Researcher: Which surface does this antibody Fv cover on its target, a carboxymuconolactone decarboxylase-like domain-containing protein from Actinomycetes?

Modeller: A mostly helical patch that mixes acidic side chains, arginines and hydrophobic groups. All structures here are computed, and each change in binding is a prediction model's assessment of the interface, not a measurement.

Researcher: The target sequence is: MSDRFPLLRPDSLDPEQRSLYKDITAPPRANGPFRILHDDGTLAGPFNALLHAPAIGNAVQQLGAALRFRGTLQDRTRELAICAVAAALDAEYEWYAHSRVARNVGVTDAELDQVRSGAVPPSATECESAALLLTRELIAEAGVSGRIYAQALEQLGHQGITELTVLVGYYRTLAGLLAVADVAVPAEPSALSSGTTER

The starting Fv, numbered sequentially along each chain, is: VH: EVKLVESEGGLVQPGSSMKFSCTASGFIFSYHYMAWVRQVPGKGLEWVANIGSSGGSIDYLDSLKSRFIISRDNAKNILYLQMSSLKSEDTATYYCARVNYLGRLDYWGQGTTLTVSS VL: DIVMTQSQKFMSTSVGDRVSVTCKASQNLGFYVAWYQQKPGQSPKALIYSASTRASGVPDRFTGSGSGTDFTLTINNVQSEDLAYFCQQVLTGQLTFGGGTKLEIK

Backbone model:
């Protein structure tokens, strides 16, 4: 385990850090399907790194909250796209977190397998398919083809395209923070994927 | 550090069976597709099979699907290849590989050699 | 089945040269191609994915290009090692390889 970014204790935060800490830990994030706090009150995942730069961290936190809680993408569509970004970047912490969120909104283990491989699940809606295909081209950074754009426009509209595009960039940023801080995935991740649930 | 370690190879007679295992460490095994790839001495790479992270979503090279079975044990972090009715043309080095997004094989084991000879 | 053809099995070259390894697909793959390097006696290593994106840690002397059915790996400043290069289609779940191209360093 790396000690690259010391975990900042709640009782040692300056006023700017404390304001950010309160915003990060407020509902609905506080009530999510994975822990954002360790037992001692320090922040889990990428959030501790944000406390080390609270002015920038505040902007990042607000963007994340907007994307997750105030956007127009349907819950399944958003989480499938986030899982696709995590798969493409080999971001195991993001996969851990968002595969759990995805299951809570009805994504199956079979669908997660398909997304992990870069495929569009056969069970995906037209909207979900358009989002996953656009996400694939955004990750590839080789431009967005006219065909994929037209499908995304029909299914997501300009608002959905903008939200999805920003969401892809946001999760690339979080993957970078997790990598630079060498953040470990919480204990017992293997209990969620025994291989018996595909039957 | 990502590591993939195949079990020892061997010399077997035609018609025999053999099972390779691959032990994974340094990453969360149950999050990843896994593959077997083989290489005949002096020849190119031949993809053998894939298996999805949960053990479903299995694909085989068509010519091998009647004789080869890929499987995994996520509790033990082990990938398997069961090979039956072995032929001399199955003589190859067999690689365990981790499959990333869109099929990229980003980490490979050291390889293990199967020799099928009378 | 998608067939990946590397028409040149061997290419003679010298240290410092620029070489291009080609790969042709039997159907349109878009950009869904990966490239691998293998040194003698070693496991393959990923070089390029999505036709043109370098894998982590791969030096910029390796460049991938092409789309559709025709793909090229360009190697600048060839090094003294005897190396093989393979393309792979990744459009489908059957991750088939090209036959490989081996550089013979003079």
């Amino acid at each position: 385990m790396s000690d690259r970014f010391p975990l900042l204790r709640p009782d040692s935060l300056d006023p700017e850090q404390r304001s950010l800490y309160k915003d990060i830990t407020a509902p609905p994030r506080a009530n999510g399907p994975f822990r954002i706090l360790h037992d001692d009150g320090t922040l889990a995942g990428p959030f501790n790194a944000l406390l080390h730069a609270p002015a920038i961290g505040n902007a990042v936190q607000q963007l994340g909250a907007a994307l997750r809680f105030r956007g127009t993408l349907q819950d399944r569509t958003r989480e499938l796209a986030i899982c696709a970004v995590a798969a493409a970047l080999d971001a195991e912490y993001e996969w851990y977190a968002h595969s759990r969120v995805a299951r809570n909104v009805g994504v199956t283990d079979a669908e997660l397998d398909q997304v992990r491989s870069g495929a569009v699940p056969p069970s995906a809606t037209e909207c979900e398919s358009a989002a996953l295909l656009l996400t694939r081209e955004l990750i590839a950074e080789a431009g967005v083809s006219g065909r994929i754009y037209a499908q995304a426009l029909e299914q997501l509209g300009h608002q959905g395209i903008t939200e999805l595009t920003v969401l892809v960039g946001y999760y690339r940023t979080l993957a970078g923070l997790l990598a630079v801080a060498d953040v470990a995935v919480p204990a017992e991740p293997s209990a969620l994927s025994s291989g018996t649930t595909e039957r | 550090e990502v590591k993939l370690v195949e079990s020892e190879g061997g010399l077997v007679q035609p018609g025999s069976s053999m099972k390779f295992s691959c032990t994974a460490s340094g990453f969360i095994f149950s999050y990843h597709y896994m593959a077997w790839v083989r290489q005949v001495p002096g020849k190119g790479l031949e993809w053998v099979a894939n298996i999805g992270s949960s053990g479903g979503s299995i694909d085989y090279l068509d010519s091998l699907k009647s004789r080869f079975i890929i499987s995994r044990d996520n509790a033990k972090n082990i990938l398997y290849l069961q090979m039956s009715s072995l032929k001399s043309e199955d003589t190859a080095t067999y690689y365990c590989a981790r499959v990333n997004y869109l099929g990229r094989l980003d980490y490979w084991g050291q390889g293990t050699t199967l020799t099928v000879s009378s | 089945d998608i067939v990946m053809t590397q028409s040149q099995k061997f290419m003679s070259t010298s240290v410092g040269d620029r070489v291009s390894v080609t790969c042709k697909a039997s159907q349109n793959l878009g950009f869904y191609v990966a490239w691998y390097q293998q040194k003698p006696g070693q496991s393959p290593k990923a070089l390029i994915y999505s036709a043109s994106t370098r894998a982590s840690g791969v030096p910029d002397r390796f460049t991938g290009s092409g789309s559709g059915t025709d793909f090229t790996l360009t190697i600048n400043n060839v090094q003294s090692e005897d190396l093989a290069y393979f393309c792979q289609q990744v459009l489908t779940g059957q991750l088939t390889f090209g036959g490989g191209t081996k550089l013979e360093i003079k």

What does heavy-chain Asn100Tyr do?

Modeller: Asn100, in CDR-H3, only grazes target Ala87. The variant is predicted to bind worse, so the starting design remains the parent, our best so far. Tyrosine hydrogen-bonds to the target's Ala88 backbone and lies against Asp90, but heavy-chain Tyr101 loses target Ala84 and Ile139. The ring may disturb its neighbour's fit.

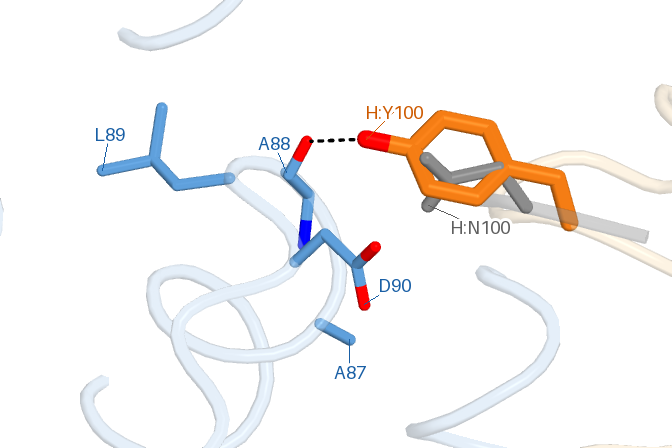
Heavy-chain Asn100Tyr near target Ala87, Ala88 and Asp90, with the old side chain gray, the new one orange and target residues blue. Each close-up shows one of several predicted models, with close polar atoms joined by dashes; some don't hold up in repeat predictions, and the text doesn't count them.

Researcher: What about heavy-chain Ser54Glu?

Modeller: Ser54, in CDR-H2, hydrogen-bonds to target Asp113 through both backbone and side chain. Predicted affinity decreases sharply, and the edit is dropped. No reliable pose emerges, but replacing a small hydrogen-bond donor with a negative charge beside an aspartate plausibly causes repulsion.

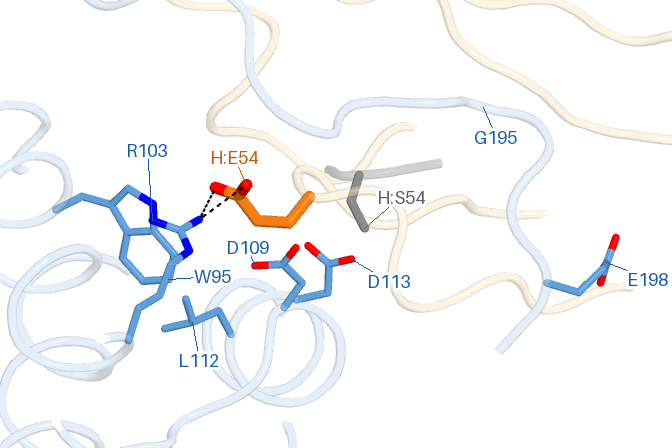
Heavy-chain Ser54Glu, with target residues including Asp109, Leu112 and Asp113.

Researcher: And heavy-chain Arg104Leu/Asp106Glu?

Modeller: Neither CDR-H3 residue touches the target consistently. The variant is a far poorer predicted binder, so the parent stays. The model cannot place it confidently, and contacts don't explain the loss. The original pair may support the loop's shape, though neither edit can be blamed individually.

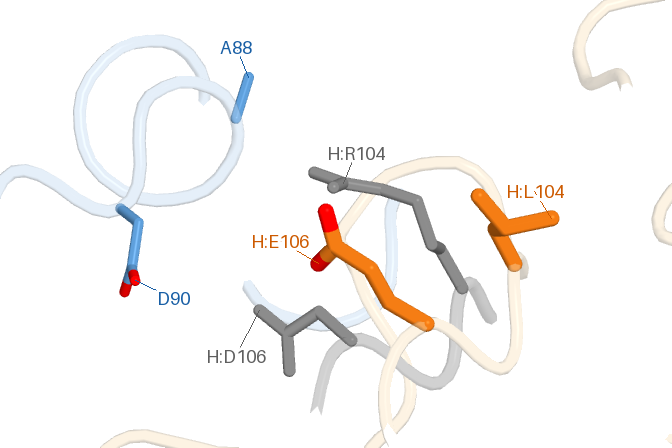
Heavy-chain Arg104Leu/Asp106Glu, with target Ala88 and Asp90.

Researcher: How does heavy-chain Ile28Val/light-chain Thr53Lys fare?

Modeller: Ile28, in CDR-H1, rests against target Glu92 and Val185, and its backbone hydrogen-bonds to Glu92. Thr53, in CDR-L2, just brushes target Ala140. This variant outperforms the parent in silico, and both edits carry forward. Valine keeps isoleucine's contacts, lysine forms a salt bridge with target Glu141, and heavy-chain Tyr33 gains contact with target Arg116. The charge pairing is an appealing explanation, but the edits come together, so credit stays unassigned.

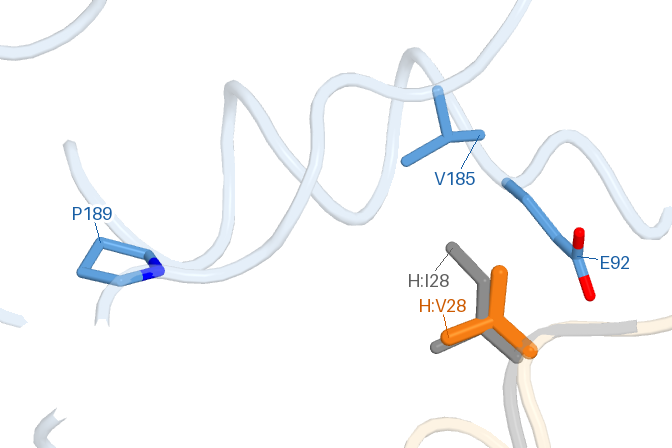
Heavy-chain Ile28Val, with target Glu92, Val185 and Pro189.

Researcher: What happens with heavy-chain Tyr33Asn?

Modeller: This CDR-H1 tyrosine lies across target Asp113, Arg116 and Ser117. Predicted affinity increases, and the variant becomes the parent. Asparagine keeps contact with Arg116 and hydrogen-bonds to the Asp113 backbone. A compact amide probably suits this polar spot better than a large ring.

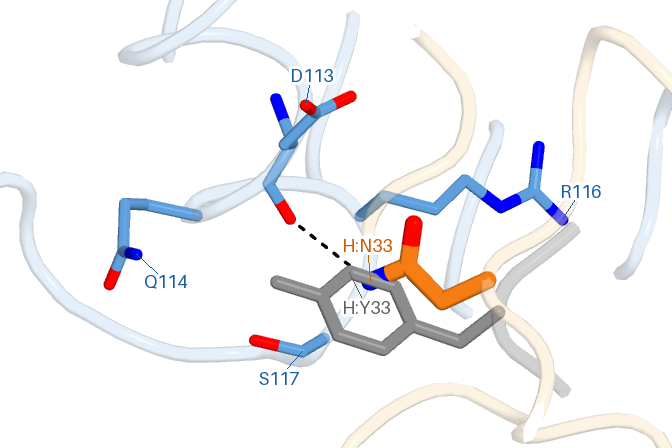
Heavy-chain Tyr33Asn, with target Asp113, Gln114, Arg116 and Ser117.

Researcher: And heavy-chain Gly55Lys?

Modeller: Gly55, in CDR-H2, has only glancing contact with target Asp113. The variant underperforms in silico and is set aside. The backbones of heavy-chain Lys55 and Gly56 now hydrogen-bond to Asp113, and heavy-chain Ser54 bonds to the target's Asp109 backbone. However, lysine makes no salt bridge, and heavy-chain Val28 loses target Val185. These contacts give no clear explanation; the turn may favor glycine's flexibility.

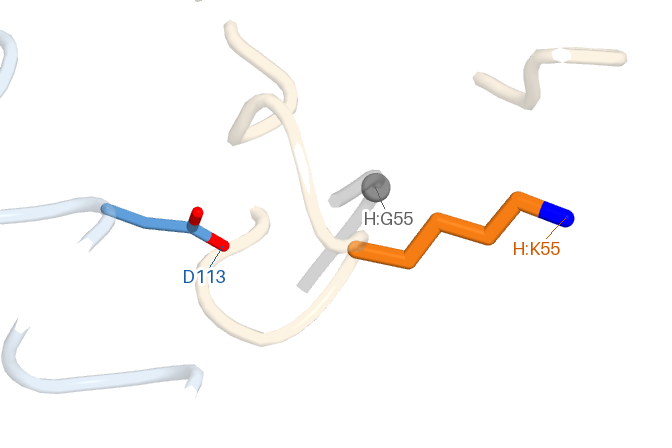
Heavy-chain Gly55Lys beside target Asp113.

Researcher: What does heavy-chain Gly52Asn give?

Modeller: Gly52 also sits at the fringe of target Asp113. The variant is predicted to bind much worse, and glycine stays. There is no trustworthy pose to inspect, but a side chain here may crowd the loop where it wraps around the aspartate.

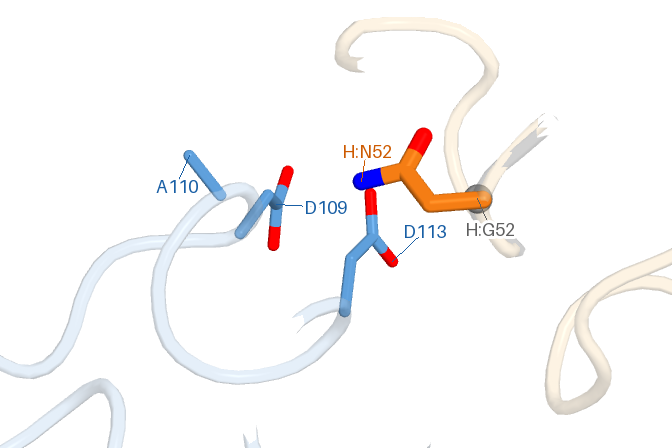
Heavy-chain Gly52Asn laid onto the parent's pose, with target Asp109, Ala110 and Asp113.

Researcher: How about heavy-chain Asn33Ser?

Modeller: Asn33 bonds to the target's Asp113 backbone and leans on Arg116. With serine, predicted affinity decreases steeply, so asparagine is kept. Serine only skims target Asp113, Arg116 and Ser117, and light-chain Tyr32 loses its hydrogen bond to target Arg136. The position seems to need reach as well as polarity: tyrosine makes contact, asparagine also makes a hydrogen bond, and serine falls short.

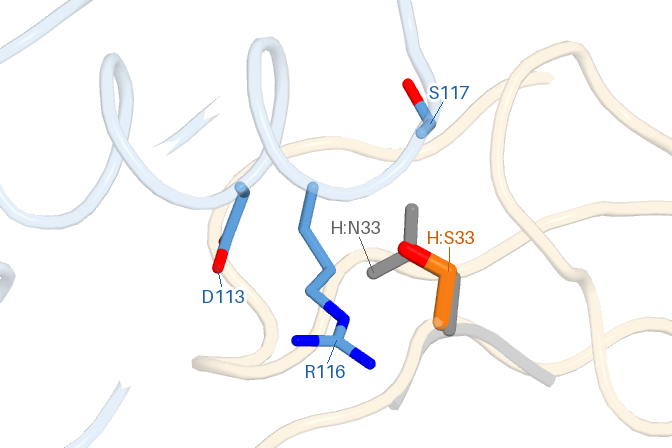
Heavy-chain Asn33Ser, with target Asp113, Arg116 and Ser117.

Researcher: And heavy-chain Gly103Phe?

Modeller: Gly103, in CDR-H3, makes only marginal contact with target Ser117. The variant is a better predicted binder and takes over as parent. Phenylalanine covers target Ser117 and Ala119 and forms a backbone-to-backbone hydrogen bond with Ser117, while heavy-chain Asn33 gains a bond to that serine too. The small target side chains likely leave room for a ring to bury more surface.

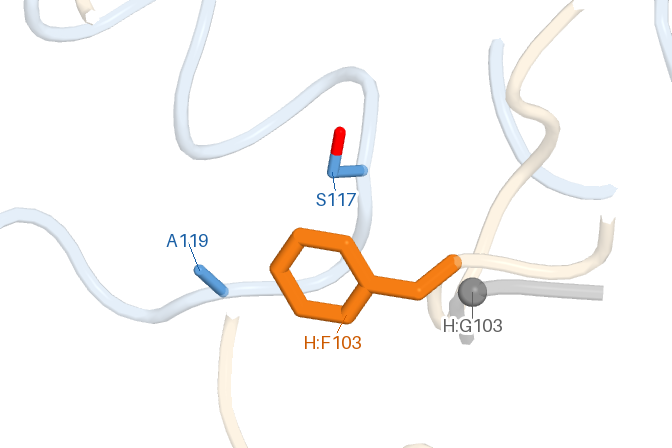
Heavy-chain Gly103Phe, with target Ser117 and Ala119.

Researcher: What about heavy-chain Tyr31Ile?

Modeller: Tyr31, in CDR-H1, nestles against target Glu92, Trp95, Tyr96 and Val185, and its backbone hydrogen-bonds to Arg116. The variant underperforms badly in silico and is not kept. Isoleucine retains the backbone bond and contact with Glu92 and Trp95, but misses Tyr96 and Val185. Hydrophobicity alone seems insufficient without the ring's length and flat face.

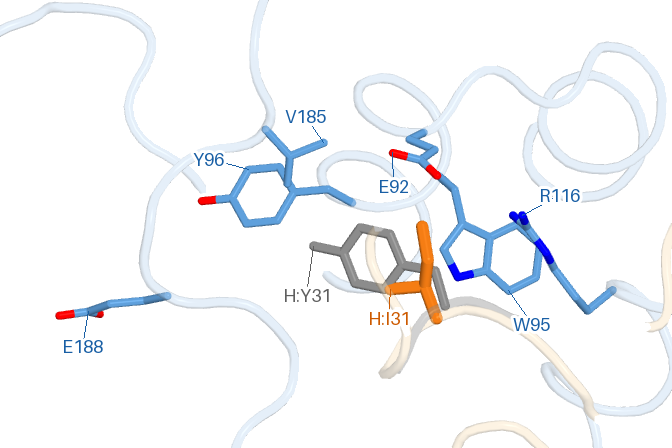
Heavy-chain Tyr31Ile, with target residues including Glu92, Trp95, Tyr96 and Val185.

Researcher: How does heavy-chain Phe27His/Val28Ile compare?

Modeller: In CDR-H1, Phe27 scarcely meets target Glu92, while Val28 touches Glu92 and Val185 and bonds to Glu92 through its backbone. Predicted affinity is about unchanged, so the parent stands. Both replacements reproduce those contacts, although heavy-chain Leu102 loses target Gly118 and light-chain Lys53 loses a hydrogen bond to the target's Ala140 backbone. This edge of the interface appears fairly tolerant.

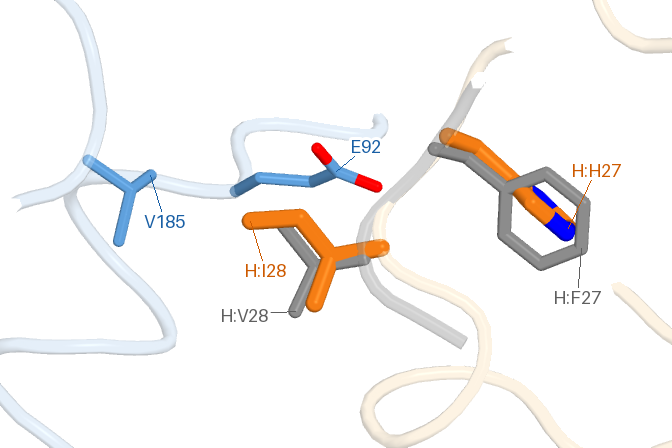
Heavy-chain Phe27His/Val28Ile, with target Glu92 and Val185.

Researcher: And heavy-chain Tyr31Ser?

Modeller: That replaces the ring lying against target Glu92, Trp95, Tyr96 and Val185. The variant is predicted to bind far worse, and tyrosine stays. Serine keeps only the backbone bond to target Arg116, and heavy-chain Val28 loses its bond to Glu92. As with isoleucine, the likely cost is leaving the aromatic patch underfilled.

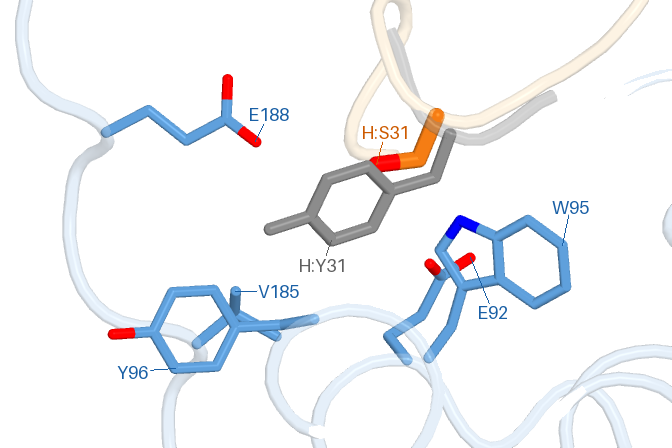
Heavy-chain Tyr31Ser, with target residues including Glu92, Trp95, Tyr96 and Val185.

Researcher: What does heavy-chain Leu102Val do?

Modeller: Leu102, in CDR-H3, contacts target Gly118 and Arg136 and hydrogen-bonds to Ser117, backbone to backbone. The variant is a poorer predicted binder, so leucine remains. Valine preserves the bond and the Arg136 contact but loses Gly118, and heavy-chain Ser57 loses a hydrogen bond to target Asp113. The shorter side chain probably fits less snugly.

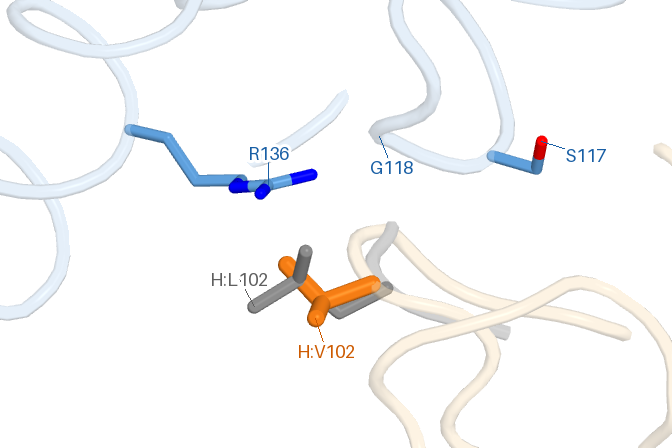
Heavy-chain Leu102Val, with target Ser117, Gly118 and Arg136.

Researcher: And heavy-chain Asn100Tyr on the current parent?

Modeller: Here Asn100 lightly touches target Ala87, Arg116 and Ser117. Predicted affinity decreases, and the parent is retained. Tyrosine again bonds to the target's Ala88 backbone, and it contacts Ala88 and Asp90. This time heavy-chain Tyr101 keeps its contacts, so their earlier loss cannot be the whole reason. Bulk may strain the loop, but the contacts leave that unresolved.

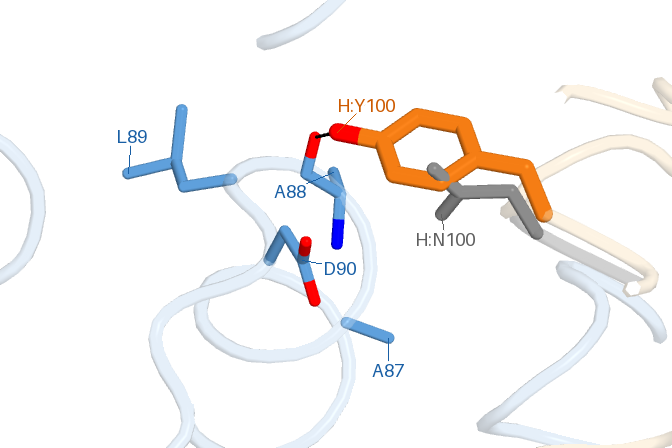
Heavy-chain Asn100Tyr on the current parent, near target Ala87, Ala88 and Asp90.

Researcher: Which design comes out best overall?

Modeller: The one carrying heavy-chain Ile28Val/Tyr33Asn/Gly103Phe and light-chain Thr53Lys. It is predicted to bind far better than the start, with a confidently modelled interface. Its sequence is: VH: EVKLVESEGGLVQPGSSMKFSCTASGFVFSYHNMAWVRQVPGKGLEWVANIGSSGGSIDYLDSLKSRFIISRDNAKNILYLQMSSLKSEDTATYYCARVNYLFRLDYWGQGTTLTVSS VL: DIVMTQSQKFMSTSVGDRVSVTCKASQNLGFYVAWYQQKPGQSPKALIYSASKRASGVPDRFTGSGSGTDFTLTINNVQSEDLAYFCQQVLTGQLTFGGGTKLEIK

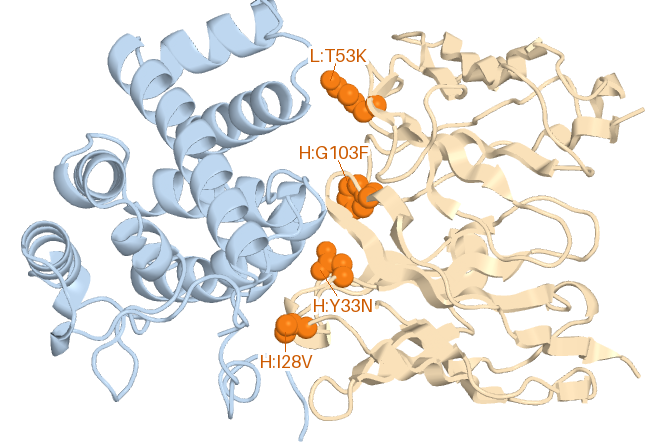
The final complex, with the target pale blue, the binder pale orange and side chains that differ from the start as orange spheres.

Researcher: So what does this target want from a binder?

Modeller: The predictions favor an aromatic ring at heavy-chain 31 against target Trp95 and Tyr96, an amide at heavy-chain 33, and small CDR-H2 residues around target Asp113, where heavy-chain Ser53, Ser54 and Ser57 supply hydrogen bonds. In CDR-H3, they favor Leu102 and Phe103 covering the target's Ser117 to Ala119 stretch, with backbone bonds to Ser117.

Other contacts persist without being varied: heavy-chain His32 bonds to target Glu92 and Arg116, heavy-chain Arg98 pairs with target Asp90, heavy-chain Tyr101 spans target Ala84, Ala87, Ala88 and Ile139, and light-chain Tyr32 holds target Arg136. Light-chain Lys53 ends up bonded to the target's Ala140 backbone, so its Glu141 salt bridge is uncertain.

On the heavy chain, the predictions argue against an acid at 54, replacing the glycines at 52 and 55, tyrosine at 100, shortening Tyr31, Asn33 or Leu102, and changing Arg104 and Asp106 together.